# Designing an antibody Fv against the toxin CcdB

Target, toxin CcdB from *Sphingomonas*: MAQFDVYRTPDGQLILDCQADSLGFLGSRLVVPLMRLEEAPPRRARLNPMFDIEGERYAMVTQFAAALSRGALQTYIADLSAYRFDIIGAFDMMLTGV

Starting antibody Fv: VH: QVQLVQSGAEVKKPGASVKVSCKASGYTDDFYYMHWVRQAPGQGLEWMGRIPWFSDYIKYAPRLQDRVTMTRDTSTSTVYMELSSLRSEDTAVYYCARQPKGIFAFINNEAYWGQGTTVTVSS VL: DVVMTQSPLSLPVTLGQPASISCKSSQSVLNKYGNTWLNWFQQRPGQSPRRLIYKASNRASGVPDRFSGSGSGTDFTLKISRVEAEDVGVYYCMQDLYIPYTFGQGTRLEIK

In silico complex, binder last:
């Protein structure tokens, strides 16, 4: 598992692993839900970037970030490392408000 | 702990409408669905629909969709279910039930139920 | 609609003995990702329902380990390893894969 890997829960929901690779030794992972655009809360500019995954548009719902145990991340779907700036910018907005 | 407190019992005539409230108190998060389930006297459970707290992506049971409306008021942490064109077969106890969604379901997949609201439809 | 059929509908048991409740769905409740969308609820007399089991076999928080769920596809079972007096009530299976979500008819558990 690597930073910005996307996993699917058994319920069919997507989560983005935001944990830095150098912190992979921790038992927990910092994750953010990826929600289909029609189901997600209203998007806010930098806070909730959008990605195409398997032909559907997903919003990163940064305000619902949580910690999960490492064992909860089992079904790999995608790698969003190409969108590093958008993802980190969302966390910057969450942390600083700008 | 989350507590769900529903509005009081209602007596209605056929053709009227009823609006039942369900207020969440205690620690709550925004990442959940509120379901409505009813139970006619001496009978089983019937799912009526669900409303997410976090969006307007509401799903209704198809056989009720023309008569049921679910709304929420974020300022009061309250969800409403309105059933119109009441009939005698709508006499039931109406329950709200909270179910966590997404990654909060991994952290805590606890479901909470309101105490129920008796709605009686009689002429 | 997915029809959920429980058996037995009435289940008298002796305290301390096991109990078993069957639930059959009219179509598979296994989603395309391998997850089974089957729940078990308990309703004690005069109380609101409470979830015992989710995803066919996972106990909800605070549910004693004498309760267990099993099955897949269309055939599911709730087991109570040793029935206690507090277990009296009606038990419902429920599928939440297909809208409308549907419940079984209920199984009334009583102490002999």
């Amino acid at each position: 598992m690597a930073q910005f890997d996307v996993y699917r829960t058994p319920d069919g929901q997507l989560i983005l692993d935001c944990q830095a690779d150098s912190l992979g030794f921790l038992g927990s992972r910092l994750v953010v839900p990826l929600m289909r655009l029609e189901e997600a809360p209203p998007r806010r500019a930098r806070l909730n970037p959008m990605f195409d995954i398997e032909g559907e548009r997903y919003a990163m719902v940064t305000q619902f970030a949580a910690a999960l145990s490492r064992g909860a991340l089992q079904t790999y779907i995608a790698d969003l490392s190409a969108y590093r700036f958008d993802i980190i910018g969302a966390f910057d907005m969450m942390l600083t408000g700008v | 702990q989350v507590q769900l407190v529903q509005s009081g019992a209602e007596v209605k005539k056929p053709g009227a409408s009823v609006k039942v409230s369900c207020k969440a108190s205690g620690y709550t998060d925004d990442f959940y669905y509120m379901h409505w389930v009813r139970q006619a006297p001496g009978q089983g459970l019937e799912w009526m629909g669900r409303i997410p707290w976090f969006s307007d992506y509401i799903k209704y049971a198809p056989r009720l969709q023309d008569r049921v409306t679910m709304t929420r008021d974020t300022s009061t942490s309250t969800v409403y279910m309105e059933l119109s064109s009441l009939r005698s077969e709508d006499t039931a106890v109406y329950y709200c039930a909270r179910q966590p969604k997404g990654i909060f379901a991994f952290i805590n997949n606890e479901a909470y139920w309101g105490q129920g609201t008796t709605v009686t439809v009689s002429s | 609609d997915v029809v959920m059929t429980q058996s037995p509908l009435s289940l008298p048991v002796t305290l301390g003995q096991p109990a078993s409740i069957s639930c059959k769905s009219s179509q598979s409740v296994l989603n395309k990702y391998g997850n089974t969308w089957l729940n078990w609820f308990q309703q004690r007399p005069g109380q609101s329902p409470r979830r015992l089991i989710y995803k066919a076999s996972n106990r909800a928080s605070g549910v004693p380990d004498r309760f267990s769920g099993s099955g897949s596809g269309t055939d599911f079972t709730l087991k109570i390893s040793r029935v206690e007096a507090e277990d009296v009530g009606v038990y419902y299976c429920m599928q939440d894969l297909y809208i409308p979500y549907t419940f079984g008819q209920g199984t009334r558990l009583e102490i002999k």

The site on CcdB includes nonpolar side chains (Ile15, Pro33, Met35, Pro41, Phe64, Ala66 and Leu68), an acidic pair (Glu38 and Glu39) and a largely polar stretch from Arg8 to Gln13. Numbering is sequential along each chain, with no antibody scheme applied.

Every structure here is computed and every binding outcome is a prediction from a modelled interface, not a measurement. Each round changes the running best, which at first is the starting Fv.

## Round 1

Heavy-chain F104L + light-chain Y33F: good idea or bad idea for binding?

Result: Bad idea; predicted binding drops. In the running best, light-chain Tyr33 in CDR-L1 hydrogen-bonds to target Arg8 and lies against Arg8 and Gly12, while heavy-chain Phe104 in CDR-H3 only grazes target Phe64. The variant has no reliable pose. Losing the tyrosine hydroxyl is a plausible cost, but either change could be responsible, and neither is kept.

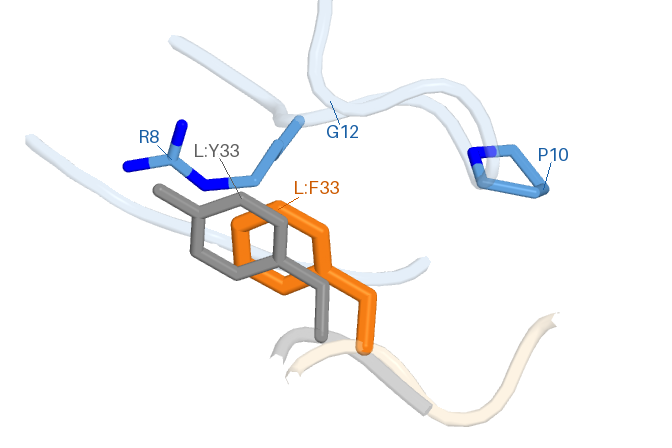
Light-chain Y33F beside target Arg8, Pro10 and Gly12, with the old side chain gray, the new one orange and target residues blue. The close-ups each come from a single predicted structure, whose polar contacts are dashed; a bond that most other predictions lack is treated as absent in the text.

## Round 2

Would you expect light-chain I99T to help this binder engage the target?

Result: No, modelled engagement seems unaffected. Neither isoleucine nor threonine makes a lasting target contact from this CDR-L3 position, which may explain the indifference. Elsewhere, heavy-chain Asp30 loses touch with target Phe64 at no evident cost. The running best stays.

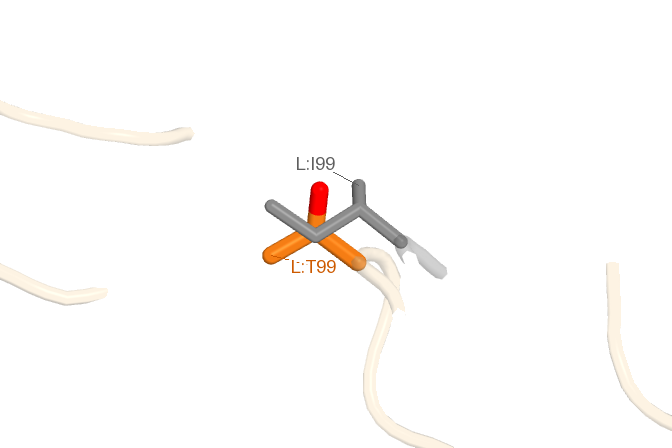
Light-chain I99T, with no target residue near enough to draw.

## Round 3

Does heavy-chain F54N favour or disfavour binding to the target?

Result: It strongly disfavours predicted binding. Heavy-chain Phe54 in CDR-H2 nestles against target Met35, Pro41 and Phe64. Small, polar asparagine probably cannot cover this greasy patch, and the variant cannot be placed with confidence. Phenylalanine stays.

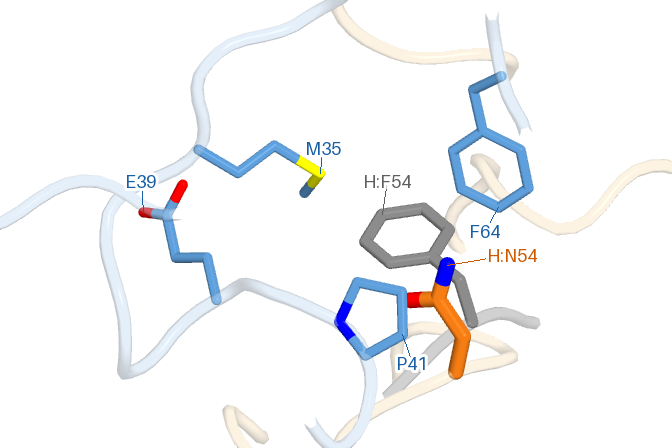
Heavy-chain F54N with target Met35, Glu39, Pro41 and Phe64.

## Round 4

Verdict on heavy-chain Y57V?

Result: Highly detrimental, by prediction. Heavy-chain Tyr57 in CDR-H2 lies along target Glu38 and Glu39 and hydrogen-bonds to Glu38. The variant's pose is uncertain, but valine has neither the reach nor the hydroxyl, so it likely gives up both kinds of contact. The change is dropped.

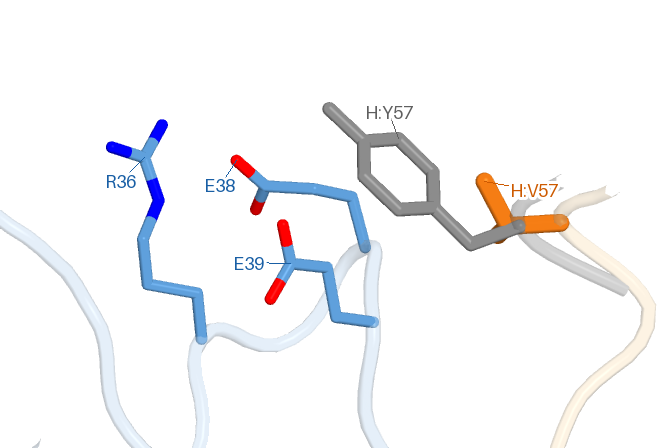
Heavy-chain Y57V with target Arg36, Glu38 and Glu39.

## Round 5

Does the heavy-chain F31N + F106E variant bind the target more tightly than the running best?

Result: No, computed binding is essentially unchanged. Heavy-chain Phe31 in CDR-H1 contacts target Pro33, Met35 and Phe64, whereas asparagine keeps only Phe64. Heavy-chain Phe106 in CDR-H3 contacts target Thr9, Pro10 and Leu68, whereas glutamate keeps only Pro10.

Elsewhere, heavy-chain Ile103 leaves target Ala66 but gains a backbone hydrogen bond to target Gln13, and light-chain Lys55 loses its salt bridge with target Asp11. The contacts do not readily explain why so much loss costs so little, though the outcome suggests neither ring is essential. The pair is not carried forward.

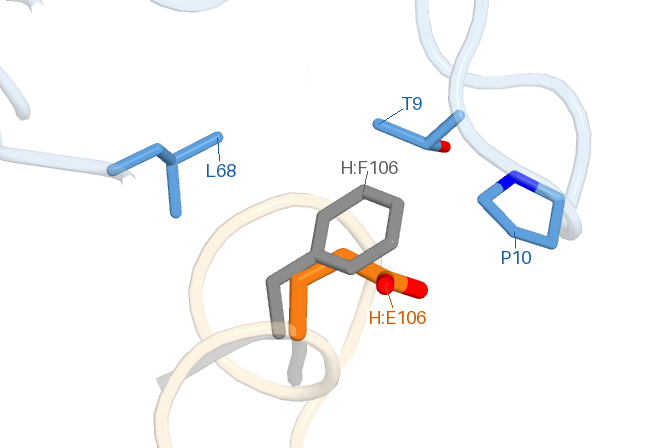
Heavy-chain F106E with target Thr9, Pro10 and Leu68.

## Round 6

Is heavy-chain Y57Q a good idea or a bad one for binding?

Result: A bad one; predicted binding drops sharply. Glutamine could in principle hydrogen-bond to target Glu38 as the tyrosine does, yet no dependable pose emerges. This suggests that the ring's broad contact with target Glu38 and Glu39 matters. Tyrosine stays.

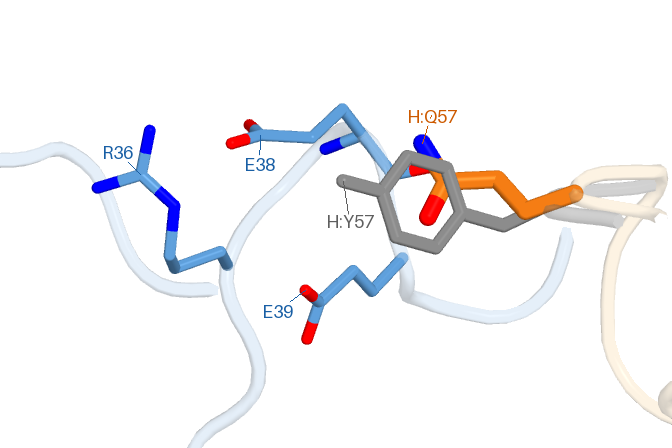
Heavy-chain Y57Q with target Arg36, Glu38 and Glu39.

## Round 7

Would you expect heavy-chain F104L + light-chain Y33D to help engagement?

Result: No, it is expected to hinder engagement severely, and the pose is unresolved. Round 1 shares F104L, so the steeper fall points to aspartate being poorer than phenylalanine at light-chain position 33. A negative charge near target Arg8 apparently cannot replace a ring lying against Arg8 and Gly12. Both changes are dropped.

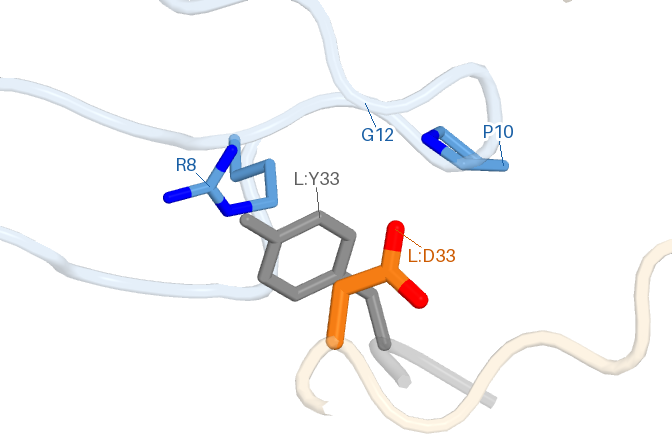
Light-chain Y33D with target Arg8, Pro10 and Gly12.

## Round 8

Does heavy-chain S55H + I103W favour or disfavour binding?

Result: It disfavours binding in the model. Heavy-chain Ser55 in CDR-H2 hydrogen-bonds to the backbone of target Glu39, and heavy-chain Ile103 in CDR-H3 fits against target Ile15, Pro33 and Ala66. Both replacements are bulkier and may crowd these spots, but there is no trustworthy pose and their effects cannot be separated. Neither is kept.

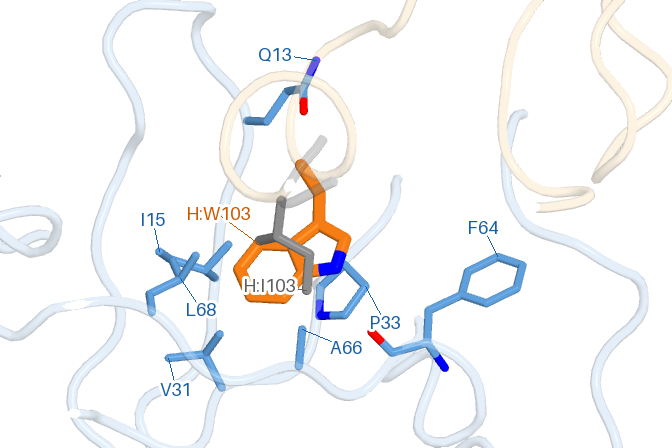
Heavy-chain I103W, laid onto the earlier design's pose, with target residues including Ile15, Pro33 and Ala66.

## Round 9

What is the verdict on heavy-chain F54R?

Result: Detrimental to predicted binding. The variant has no settled pose, and a charged group probably suits target Met35, Pro41 and Phe64 poorly. The penalty is milder than with asparagine, perhaps because arginine's long stem offers some nonpolar surface. The running best stands.

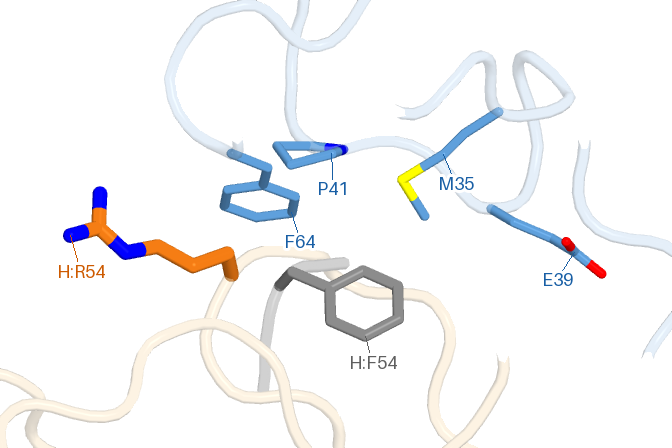
Heavy-chain F54R with target Met35, Glu39, Pro41 and Phe64.

## Round 10

Does the heavy-chain K101F variant bind the target more tightly than the running best?

Result: Yes, it is predicted to bind more tightly. Heavy-chain Lys101 in CDR-H3 only brushes target Gln13, whereas phenylalanine settles against target Pro33, Met35 and Phe64. Covering this nonpolar patch seems to outweigh the contacts that lapse: heavy-chain Asp30, Phe31 and Ile103 draw back from target Phe64, Met35 and Ala66, respectively. K101F joins the running best.

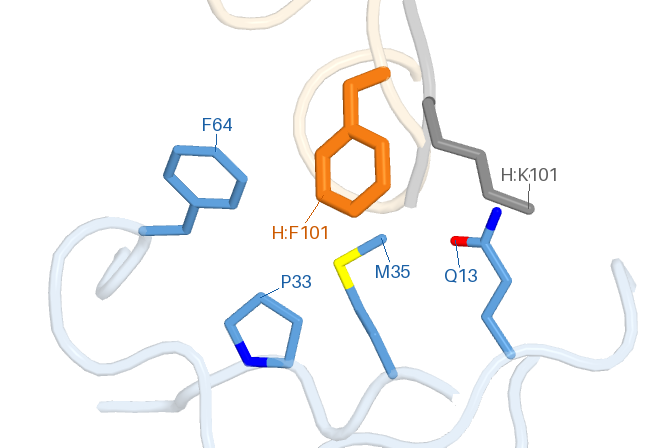
Heavy-chain K101F with target Gln13, Pro33, Met35 and Phe64.

## Round 11

Heavy-chain D30L + S55N: good idea or bad idea?

Result: Bad idea; modelled binding falls steeply. Heavy-chain Asp30 in CDR-H1 now only skims target Phe64, while heavy-chain Ser55 hydrogen-bonds to the backbone of target Glu39. The variant finds no convincing placement. As in round 8, a larger residue may disturb the serine's bond, but neither round isolates that change. The pair is discarded.

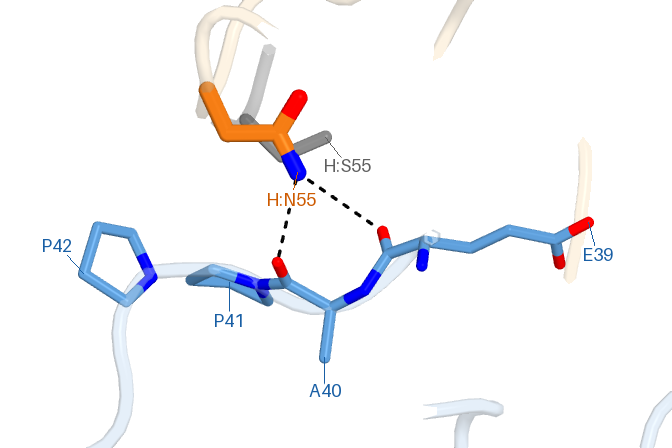
Heavy-chain S55N with target Glu39, Ala40, Pro41 and Pro42.

## Round 12

Would you expect light-chain Y33L to help the binder engage CcdB?

Result: No, it is predicted to hinder engagement greatly. Leucine lacks the hydroxyl that bonds to target Arg8 and the flat ring that rests on Arg8 and Gly12, and the pose becomes unreliable. Made alone, this change indicates that the position matters in its own right and that hydrophobicity is not enough. Tyrosine stays.

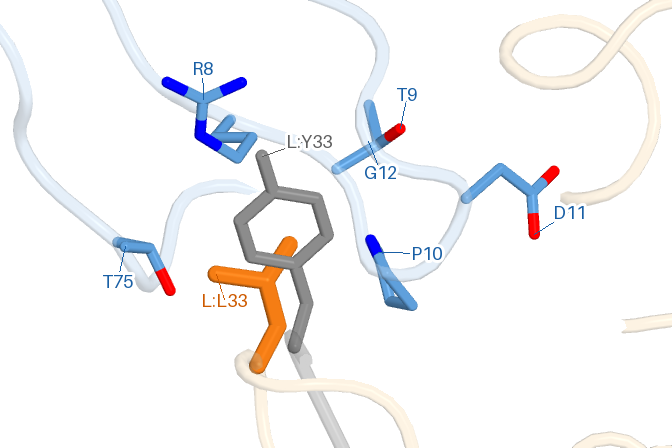
Light-chain Y33L with target Arg8 through Gly12 and Thr75.

## Round 13

Is binding favoured or disfavoured by heavy-chain I107F?

Result: Computed binding is disfavoured. Heavy-chain Ile107 in CDR-H3 lightly touches target Ala66 and Ala67. Phenylalanine makes firmer contact with Ala66, but heavy-chain Phe101 loses target Pro33. The larger ring may shift the loop away from a better fit. The change is dropped.

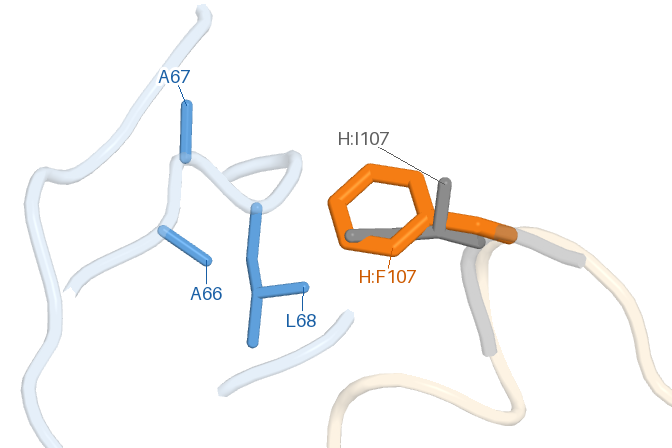
Heavy-chain I107F with target Ala66, Ala67 and Leu68.

## Round 14

Verdict on heavy-chain Y57R?

Result: Strongly detrimental in the prediction. In the running best, heavy-chain Tyr57 still lies against target Glu38 and Glu39, though without its earlier hydrogen bond. Arginine offers these glutamates an opposite charge, yet yields no credible pose. Together with valine and glutamine, it suggests that ring shape counts for more than charge here. Tyrosine stays.

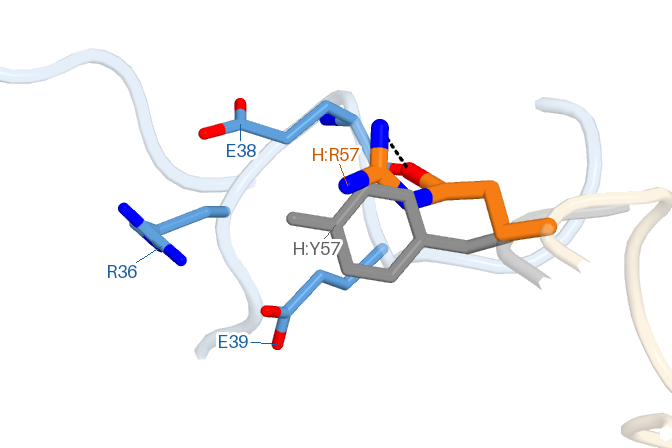
Heavy-chain Y57R with target Arg36, Glu38 and Glu39.

## Round 15

Does the light-chain N35F variant hold the target more tightly than the running best?

Result: No; predicted binding is weaker. Light-chain Asn35 in CDR-L1 touches target Pro10 and hydrogen-bonds to target Asp11. Phenylalanine keeps the proline contact but cannot make the bond, which likely accounts for the decline. The change is not kept.

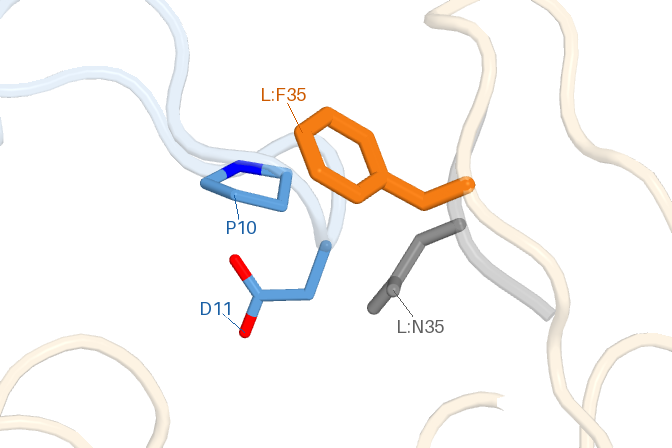
Light-chain N35F with target Pro10 and Asp11.

## Round 16

Heavy-chain I103S: good or bad for binding?

Result: Bad; expected binding drops a long way. Heavy-chain Ile103 sets its side chain against target Ile15 and Pro33 and makes a backbone hydrogen bond to target Gln13. Serine could keep a backbone bond, so lost nonpolar bulk is the likelier cause, although the variant's pose is too uncertain to confirm it. Isoleucine stays.

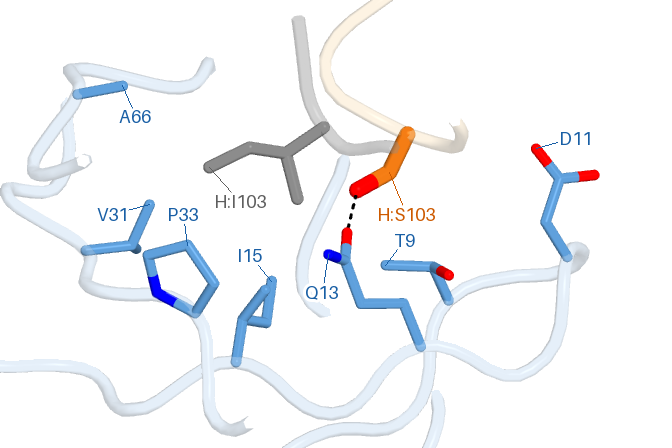
Heavy-chain I103S with target residues including Gln13, Ile15 and Pro33.

## Round 17

Would you expect heavy-chain F106M + light-chain N35S to help engagement?

Result: Yes, it is predicted to help. Methionine touches target Thr9 as the phenylalanine does, and serine preserves the asparagine's contact with target Pro10 and hydrogen bond to target Asp11. Elsewhere, heavy-chain Ile107 gains target Leu68 while heavy-chain Phe101 loses target Pro33. These contacts do not clearly explain the gain, and neither change can take sole credit. Both join the running best.

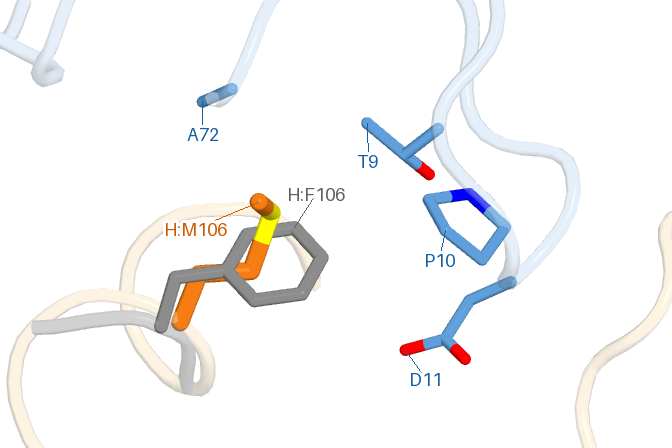
Heavy-chain F106M with target Thr9, Pro10, Asp11 and Ala72.

## Round 18

Does heavy-chain F31T favour or disfavour binding to the target?

Result: It favours predicted binding. Heavy-chain Phe31 now rests only on target Phe64, and threonine does the same, so the contacts leave the gain unexplained. Possibly the ring is surplus once heavy-chain Phe101 occupies the same patch. F31T is carried forward.

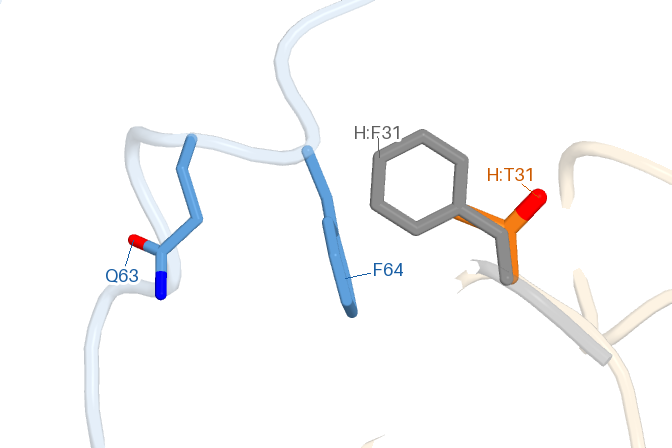
Heavy-chain F31T with target Gln63 and Phe64.

## The overall best design

The best design combines heavy-chain F31T + K101F + F106M with light-chain N35S. Its predicted binding is far better than that of the starting Fv, and its interface is modelled with confidence.

Its sequence: VH: QVQLVQSGAEVKKPGASVKVSCKASGYTDDTYYMHWVRQAPGQGLEWMGRIPWFSDYIKYAPRLQDRVTMTRDTSTSTVYMELSSLRSEDTAVYYCARQPFGIFAMINNEAYWGQGTTVTVSS VL: DVVMTQSPLSLPVTLGQPASISCKSSQSVLNKYGSTWLNWFQQRPGQSPRRLIYKASNRASGVPDRFSGSGSGTDFTLKISRVEAEDVGVYYCMQDLYIPYTFGQGTRLEIK

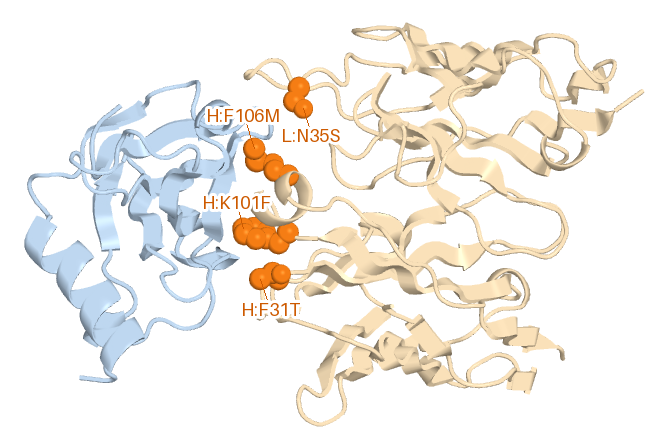
The whole final complex, with the target pale blue, the binder pale orange and the side chains that differ from the start as orange spheres.

## What CcdB wants from a binder

On the nonpolar patch around target Pro33, Met35 and Phe64, the predictions favour phenylalanine at heavy-chain positions 54 and 101, with isoleucine at 103. Heavy-chain Phe104 also meets target Phe64 and Ala66 in the best design, though its contribution is never isolated. Tyrosine is favoured at heavy-chain 57, against target Glu38 and Glu39, and at light-chain 33, against target Arg8.

Near target Asp11, the predictions favour a small hydrogen-bonding residue at light-chain 35, alongside contact from light-chain Trp37 and a salt bridge from light-chain Lys55. Heavy-chain Ser55 and Met106 seem worth keeping, on the evidence of paired changes only.

The predictions argue against putting polar or charged residues at heavy-chain 54, 101 or 103, and against trading either tyrosine for an aliphatic side chain or a seemingly complementary charge. They also discourage adding rings indiscriminately: phenylalanine fares worse than a smaller residue at heavy-chain 107, at light-chain 35 and, with the other retained changes in place, at heavy-chain 31.